Antibody variants against a DUF2622 domain-containing protein

The target was a DUF2622 domain-containing protein from Morganellaceae: MSEYLVRVEIYDASIEDYEFLHNAMSGIGMYKSLHIQGLDLKALPDGTYFGASLLTAIALRDRVLAISRPLSSDEPSIFVAQVSDWASCLHSLN

The starting antibody Fv, with its heavy (HC) and light (LC) chains each numbered sequentially, was: VH: EVQLVQSGAEVKKPGESLKISCKGSGYTFTSYSIAWVRQMPGKGLEWMGMIDLETSYIRYSPSFQGQVTISADKSITTAYLQWSSLKASDTAMYYCARKDYMDGYSYDYWGQGTLVTVSS VL: DIVMTQTPLSSPVTLGQPASISCRSSQSRDPEKLRRRLSWLQQRPGQPPRLLIYKASNRASGVPDRFSGSGAGTDFTLKISRVEAEDVGVYYCMQAAQSIPTFGGGTKVEIK

Predicted starting complex, target first:
């Protein structure tokens, strides 16, 4: 089980398309928000997702590509990084 | 071989419902979507909408939003086009086509078409 | 929305002679993307459409080399170097550079 940061850019997408993207990403364990124990739920920057997965970075990228392709008018831009350490300064969602 | 096989011709009356199908075979579905295209008698091609079989994402043309329902059954690799209440103006040939995200977002394979006739 | 305008509407051609079909886009906000997402379809009488050309100039599998596509910006052309009887039908250009793809109005190629 590895932790990943995923950045996805899609093009000419509606608000509804972004909502679909967020829901589909959550289905593969990649979330646009962080739950830090003892704190309010925090928002990641736009187009940024974090989570844990048993997939390799290449396999996770391929899953993200399959999710994002139909939502975008051009080929999605995707970056997947396995994370060994992280720090944040994020706004609360509530 | 790659095939898109559509359900047979339909003759209906106004107000009746209809669901037509498009079954894909001979390819892996992770890089493709299925679109529905209308061709009215003697007219050109009109893109109606699409569904991605892997993700269940659906997009409609504004002209067809609310007029038809696109759906799929991933387990049998089949897309559907459905009307709740047909109109005479729905008389047309309906094609499904496969969108190839790898080769210029082209429609590389087409079904044989389903003729729908709606008359009093 | 991108409108694709085809000319001519009808192209009667003598067997063995060339045919040329034009497709013009209403806008060119991203002309390289449009070229990469521009295709040509052939619809023979009584048959479904068939992909001929994708990415403006690439022939699809099984398409004879007498068919060629070209263009840049907003102007695209399909050429048939020597028209054969089997080439009779309607030809459509199509753009998939936006979320909603659009087709040209079609050009009928027929033998005179």
């Amino acid at each position: 089980m590895s932790e990943y940061l995923v950045r996805v850019e899609i093009y000419d997408a509606s608000i509804e398309d972004y909502e679909f993207l967020h829901n589909a990403m959550s289905g593969i364990g990649m979330y646009k928000s962080l739950h830090i124990q003892g704190l309010d739920l925090k928002a990641l920057p736009d187009g940024t997702y974090f989570g844990a997965s048993l997939l390799t970075a290449i396999a996770l990228r391929d899953r993200v590509l399959a999710i994002s392709r139909p939502l975008s008018s051009d080929e999605p831009s995707i970056f997947v990084a396995q994370v060994s350490d992280w720090a944040s300064c994020l706004h609360s969602l509530n | 071989e790659v095939q898109l096989v559509q359900s047979g011709a339909e003759v209906k009356k106004p107000g009746e419902s209809l669901k037509i199908s498009c079954k894909g075979s001979g390819y892996t579905f992770t890089s493709y979507s299925i679109a529905w295209v209308r061709q009215m008698p003697g007219k050109g091609l009109e893109w109606m909408g699409m569904i991605d079989l892997e993700t269940s994402y659906i997009r409609y043309s504004p002209s067809f939003q609310g007029q038809v329902t696109i759906s799929a059954d991933k387990s049998i690799t089949t897309a559907y086009l459905q009307w709740s209440s047909l109109k005479a103006s729905d008389t047309a040939m309906y094609y499904c086509a496969r969108k190839d995200y790898m080769d210029g977002y082209s429609y590389d394979y087409w079904g044989q078409g389903t003729l729908v006739t709606v008359s009093s | 929305d991108i409108v694709m305008t085809q000319t001519p509407l009808s192209s009667p051609v003598t067997l063995g002679q060339p045919a040329s079909i034009s497709c013009r886009s209403s806008q060119s906000r991203d002309p390289e993307k449009l070229r990469r997402r521009l295709s040509w379809l052939q619809q023979r009488p009584g048959q479904p459409p068939r992909l001929l050309i994708y990415k403006a100039s690439n022939r699809a599998s099984g398409v004879p080399d007498r068919f060629s596509g070209s263009g840049a910006g907003t102007d695209f052309t399909l050429k048939i170097s020597r028209v054969e009887a089997e080439d009779v039908g309607v030809y459509y250009c199509m753009q998939a550079a936006q979320s909603i793809p659009t087709f040209g109005g079609g050009t009928k190629v027929e033998i005179k």

All structures and all gains or losses in binding described here were computed, not measured.

1. The first step was LC A97->T, in CDR-L3. The starting design, our initial reference, could not be placed reliably on the target, so the alanine's contacts were unknown. In this binder, the substitution was predicted to reduce binding. The threonine variant had no dependable placement either, leaving the loss unexplained, and it was dropped.

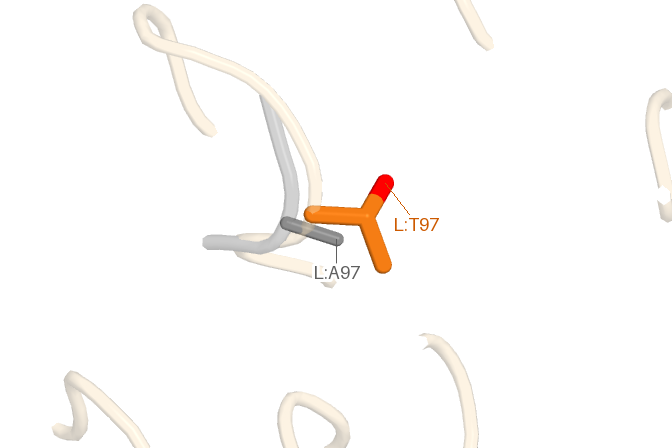
LC A97->T, with no target residue near enough to draw; close-ups show the old side chain in gray, the new one in orange and target residues in blue. Each close-up shows one of several predicted models, with close polar atoms joined by dashes; the discussion ignores those that don't recur across predictions.

2. Next came HC R59->N, in CDR-H2, with the arginine's partners likewise undefined. Relative to the reference, modelled binding deteriorated, and arginine stayed. Asparagine shortened the side chain and removed a positive charge, but the complex was too uncertain to show which mattered.

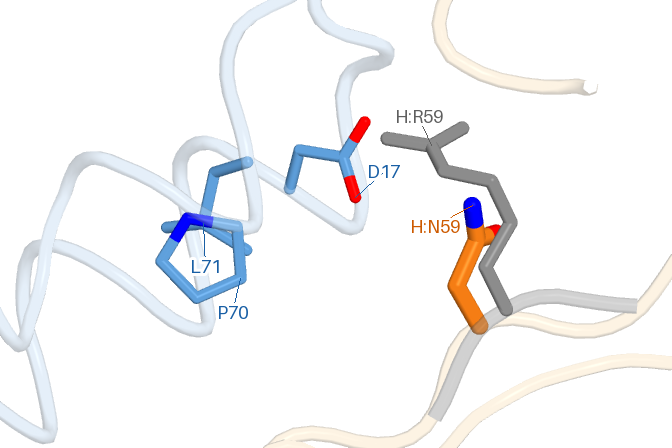
HC R59->N, with target residues D17, P70 and L71.

3. HC S56->D put an acid in place of a small CDR-H2 residue with no assignable contacts. The computed outcome against the reference was negative for binding. No trustworthy structure emerged to explain it, and serine was kept.

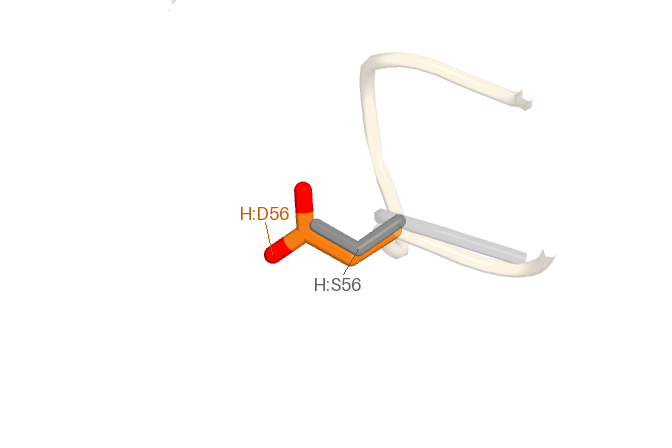
HC S56->D, with no target residue close enough to show.

4. In CDR-H3, HC Y101->Q exchanged an aromatic ring, whose partners were unknown, for a flexible amide. The prediction suggested a less potent binder than the reference. Losing a broad packing surface may have hurt, although the binding geometry remained unresolved. Tyrosine stayed.

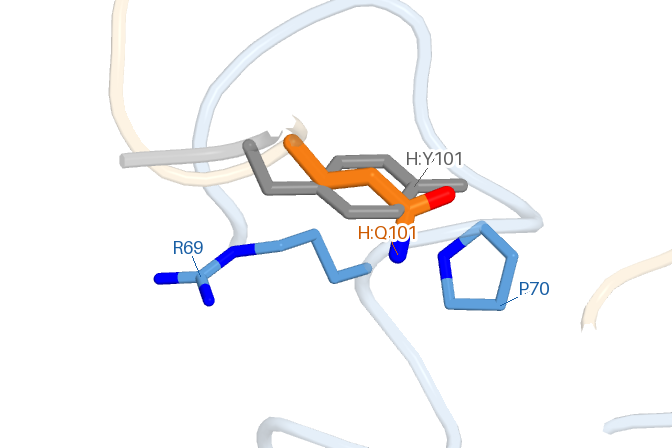
HC Y101->Q, with target residues R69 and P70.

5. HC Y57->R replaced a CDR-H2 tyrosine, again without defined contacts. The predicted outcome was a loss of affinity. A long, charged side chain seemed a poor stand-in for the ring, though no reliable pose supported that reading, and the reference stood.

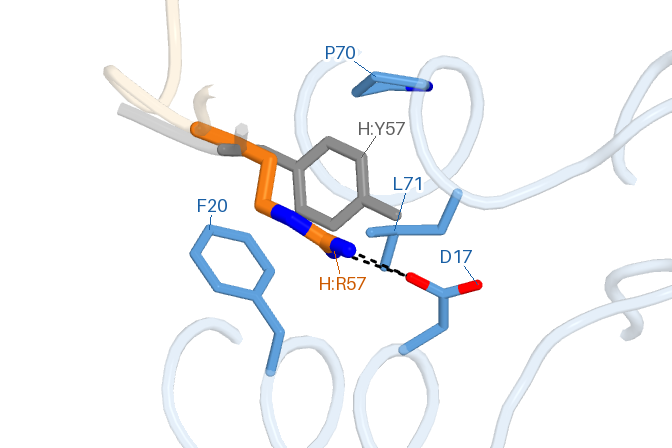
HC Y57->R, with target residues D17, F20, P70 and L71.

6. LC A97->L returned to the CDR-L3 alanine, whose relation to the target was still unclear. In predicted binding, this variant was impaired, and its placement stayed uncertain. Polar threonine and hydrophobic leucine had both lost to alanine, perhaps because the position had little room. Alanine was retained.

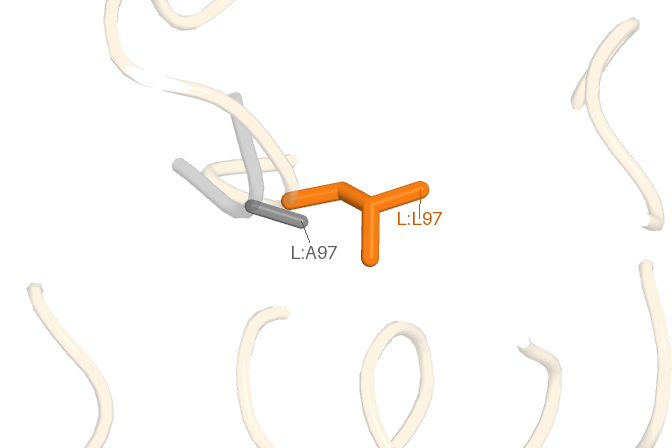
LC A97->L, with no target residue within drawing distance.

7. HC Y105->W enlarged a CDR-H3 aromatic residue whose contacts could not be assigned. In this binder, the substitution was predicted to boost binding, and the variant became the reference. The complex now had a credible pose, with HC W105 lying against the target loop of S72, S73, D74 and E75. The broader indole ring probably covered this stretch better than tyrosine could.

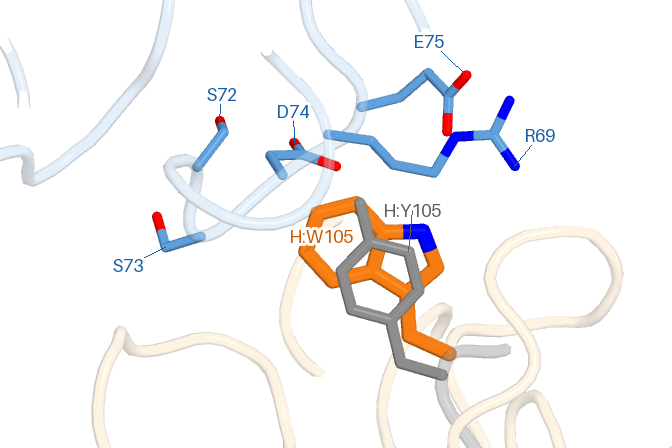
HC Y105->W, with target residues R69, S72, S73, D74 and E75.

8. HC R59->N was then tried on the new reference, where the arginine formed a salt bridge with D17 in a target helix. Modelled binding deteriorated sharply, so arginine stayed. The variant no longer had a well-defined place on the target. Asparagine, short and neutral, presumably could not replace the charge pair, a reading consistent with step 2.

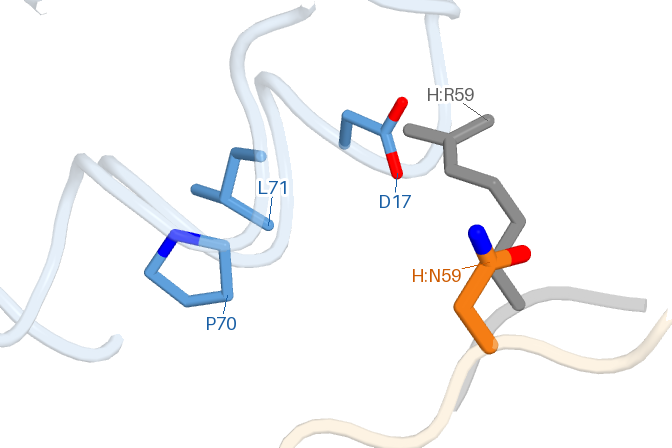
HC R59->N in the design carrying HC W105, with target residues D17, P70 and L71.

9. HC E54->Y changed a CDR-H2 glutamate that made no consistent contact with the target. The computed outcome was positive for binding, and the tyrosine joined HC W105 in the reference. The new ring rested on target A66, while HC M50 lost its contact with target P70. An aromatic face likely suited this small nonpolar spot on the helix better than a carboxylate, which prefers water.

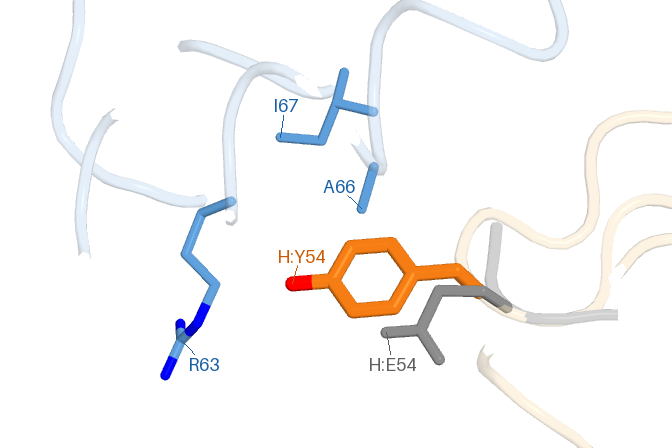
HC E54->Y, with target residues R63, A66 and I67.

10. HC W105->K replaced the tryptophan that covered target S72 through E75. The variant was expected to bind less potently than the reference and was set aside. Lysine found no lasting contact, despite the acidic D74 and E75 in that target loop. The position appeared to need a wide, flat surface more than a complementary charge.

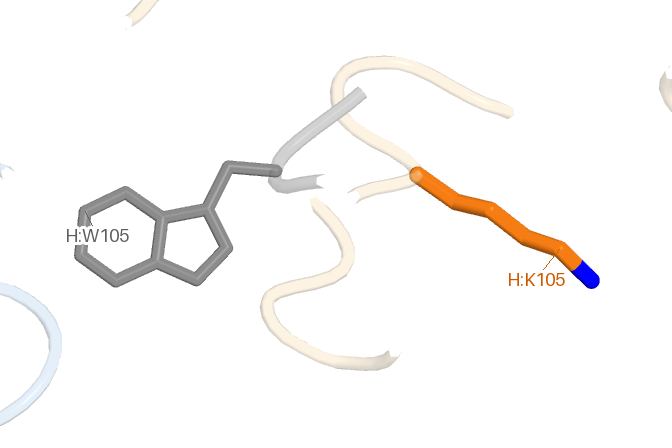
HC W105->K, with the old binder laid onto the new pose and no target residue near enough to draw.

11. HC Y57->V altered a tyrosine that hydrogen-bonded to target D17 and lay against target F20 and L71. The predicted outcome was a large loss of affinity, and the reference was unchanged. With valine, the antibody could not be positioned reliably. Together with the arginine result in step 5, this suggested that the site needed the reach and shape of a ring, and that hydrophobicity alone was insufficient.

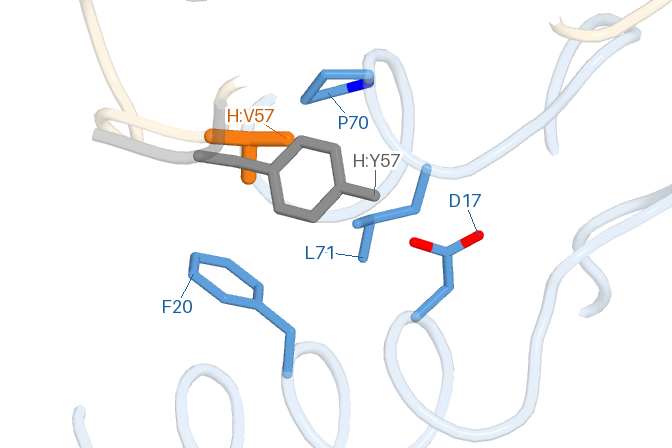
HC Y57->V, with target residues D17, F20, P70 and L71.

12. In CDR-L1, LC R37->S removed an arginine that formed a salt bridge with target D74. In modelled binding, the variant was severely impaired, and it was discarded. Its pose was also uncertain. Serine offered neither the length nor the charge to pair with the aspartate, which probably accounted for the loss.

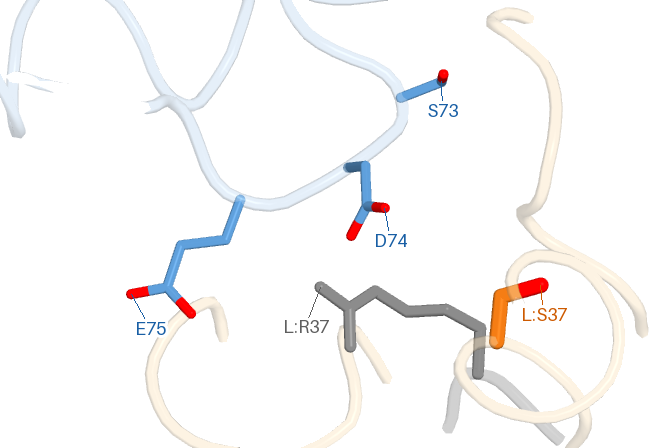
LC R37->S, with target residues S73, D74 and E75.

13. LC R37->T replaced the same partner of target D74 with a branched alcohol. This substitution was predicted to reduce binding greatly, so arginine remained. Threonine made no stable target contact, LC D30 now sat close to the like-charged target D74, and the backbone hydrogen bond between HC S31 and target R69 disappeared. The arginine may therefore have both held the target's acid and offset a nearby negative charge on the antibody.

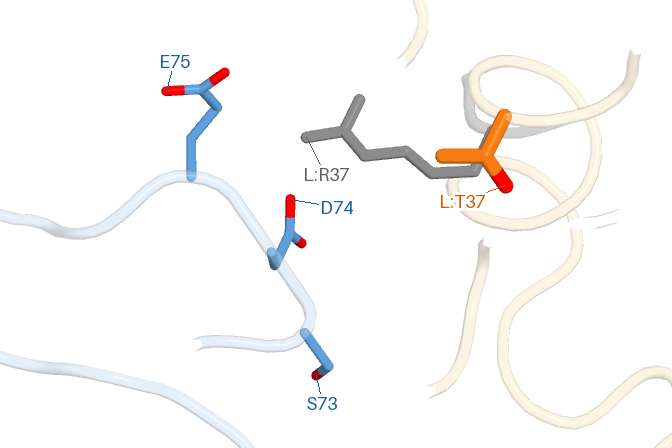
LC R37->T, with target residues S73, D74 and E75.

14. Also in CDR-L1, LC K33->L changed a lysine that formed a salt bridge with target D12, hydrogen-bonded to target S73 and leaned on both S73 and D74. Relative to the reference, computed binding deteriorated steeply, and lysine was kept. Leucine retained only the packing against target D74. LC R37 gained a salt bridge to target E75, but this apparently could not make up for the polar interactions that a hydrocarbon side chain cannot form.

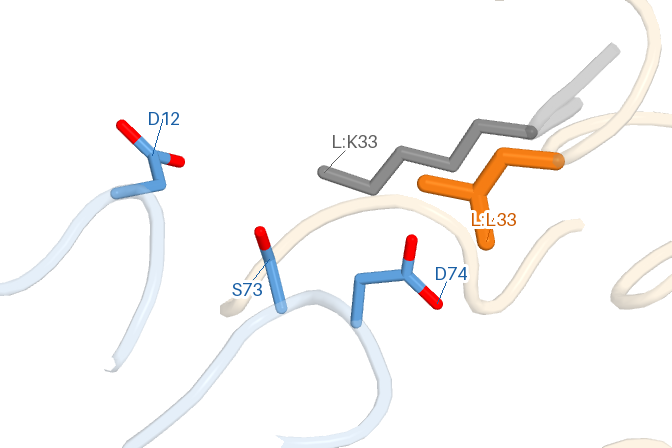
LC K33->L, with target residues D12, S73 and D74.

15. HC Y54->I swapped the ring resting on target A66 for a branched aliphatic group. The computed outcome was strongly negative for binding, and tyrosine stayed. Isoleucine did not keep hold of the target, and the backbone hydrogen bond between HC S31 and target R69 was lost, although HC Y57 picked up target P70. Since neither glutamate nor isoleucine engaged the helix steadily, the ring's combination of length and flat surface seemed to matter.

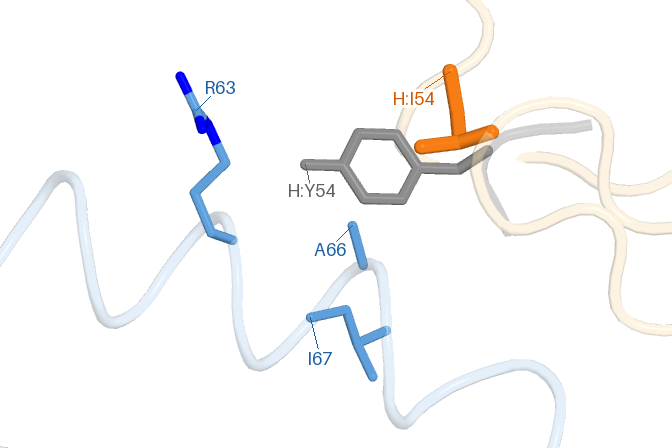
HC Y54->I, with target residues R63, A66 and I67.

16. HC D52->I put a hydrophobic residue where a CDR-H2 aspartate touched target P70. The prediction indicated a far less potent binder, which was not carried forward. Isoleucine still touched the proline, but contacts shifted around it. HC Y57 gained packing with target D17, HC R59 bonded to the backbone of target L71, and HC W105 gained target R69 while losing S72 and S73. HC S31 also lost its backbone hydrogen bond with target R69. The aspartate may have supported the arrangement of the surrounding loops, for which the new contacts were poor compensation.

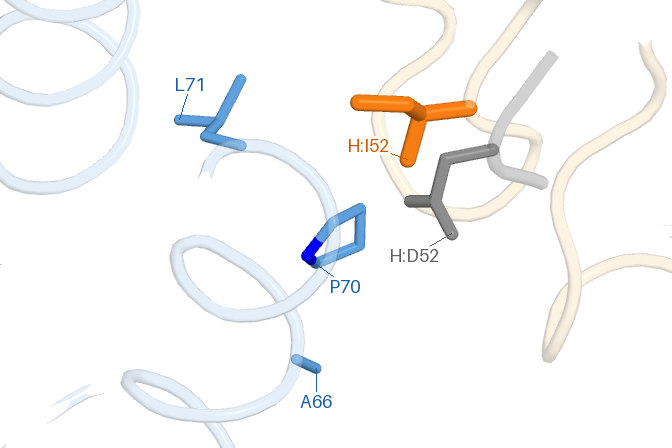
HC D52->I, with target residues A66, P70 and L71.

17. HC Y57->F removed the hydroxyl from the tyrosine that hydrogen-bonded to target D17 and packed against target F20 and L71. In predicted binding, the variant was improved, and it became the reference. Phenylalanine gave up the hydrogen bond, kept target F20 and L71, and added P70. The ring was probably the useful part, fitting this nonpolar patch better without a hydroxyl that is costly to take out of water.

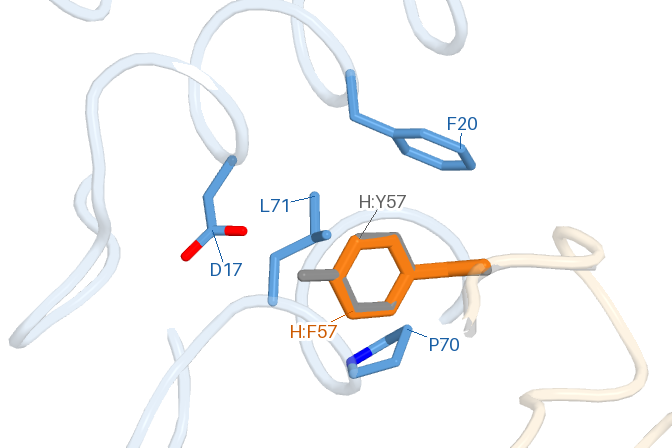
HC Y57->F, with target residues D17, F20, P70 and L71.

The best design overall carried HC E54->Y/Y57->F/Y105->W with an unchanged LC. Its predicted binding was far better than that of the start, and its interface was modelled with confidence. Its sequence was: VH: EVQLVQSGAEVKKPGESLKISCKGSGYTFTSYSIAWVRQMPGKGLEWMGMIDLYTSFIRYSPSFQGQVTISADKSITTAYLQWSSLKASDTAMYYCARKDYMDGWSYDYWGQGTLVTVSS VL: DIVMTQTPLSSPVTLGQPASISCRSSQSRDPEKLRRRLSWLQQRPGQPPRLLIYKASNRASGVPDRFSGSGAGTDFTLKISRVEAEDVGVYYCMQAAQSIPTFGGGTKVEIK

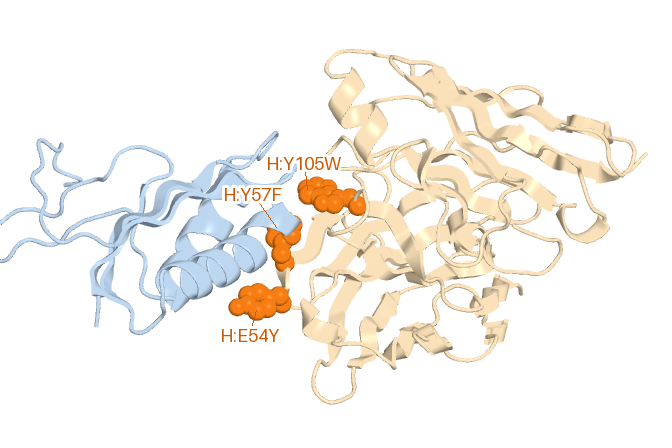
The whole final complex, with the target in pale blue, the binder in pale orange and the side chains that differ from the start as orange spheres.

Against the target's helices, the predictions favored aromatic rings in CDR-H2. In the final model, HC Y54 lay against target A66 and I67, and HC F57 against target F20, P70 and L71. Around them, HC M50 and D52 touched target P70, HC T55 met target F20 and I67, HC Y101 covered target R69 and P70, and HC S31 made its backbone hydrogen bond with target R69. HC S31, M50 and T55 were never varied, so their preferences remained open. Against the target loop from S72 to E75, tryptophan was the best residue tried at HC position 105.

Opposite the target's acids, the predictions favored long, positively charged side chains: HC R59 for D17, LC K33 for D12, and LC R37 for D74 and E75. LC R36, which was untested, also paired with target D74.

The predictions argued against replacing HC R59, LC K33 or LC R37 with shorter, neutral residues, trading interface rings for aliphatic, amide or charged side chains, and putting isoleucine at HC position 52. With less structural support, they also disfavored an acid at HC position 56 and larger residues at LC position 97. Overall, they favored a binder that covered the target's nonpolar patch and adjoining loop with broad rings and met the surrounding acids with arginine and lysine.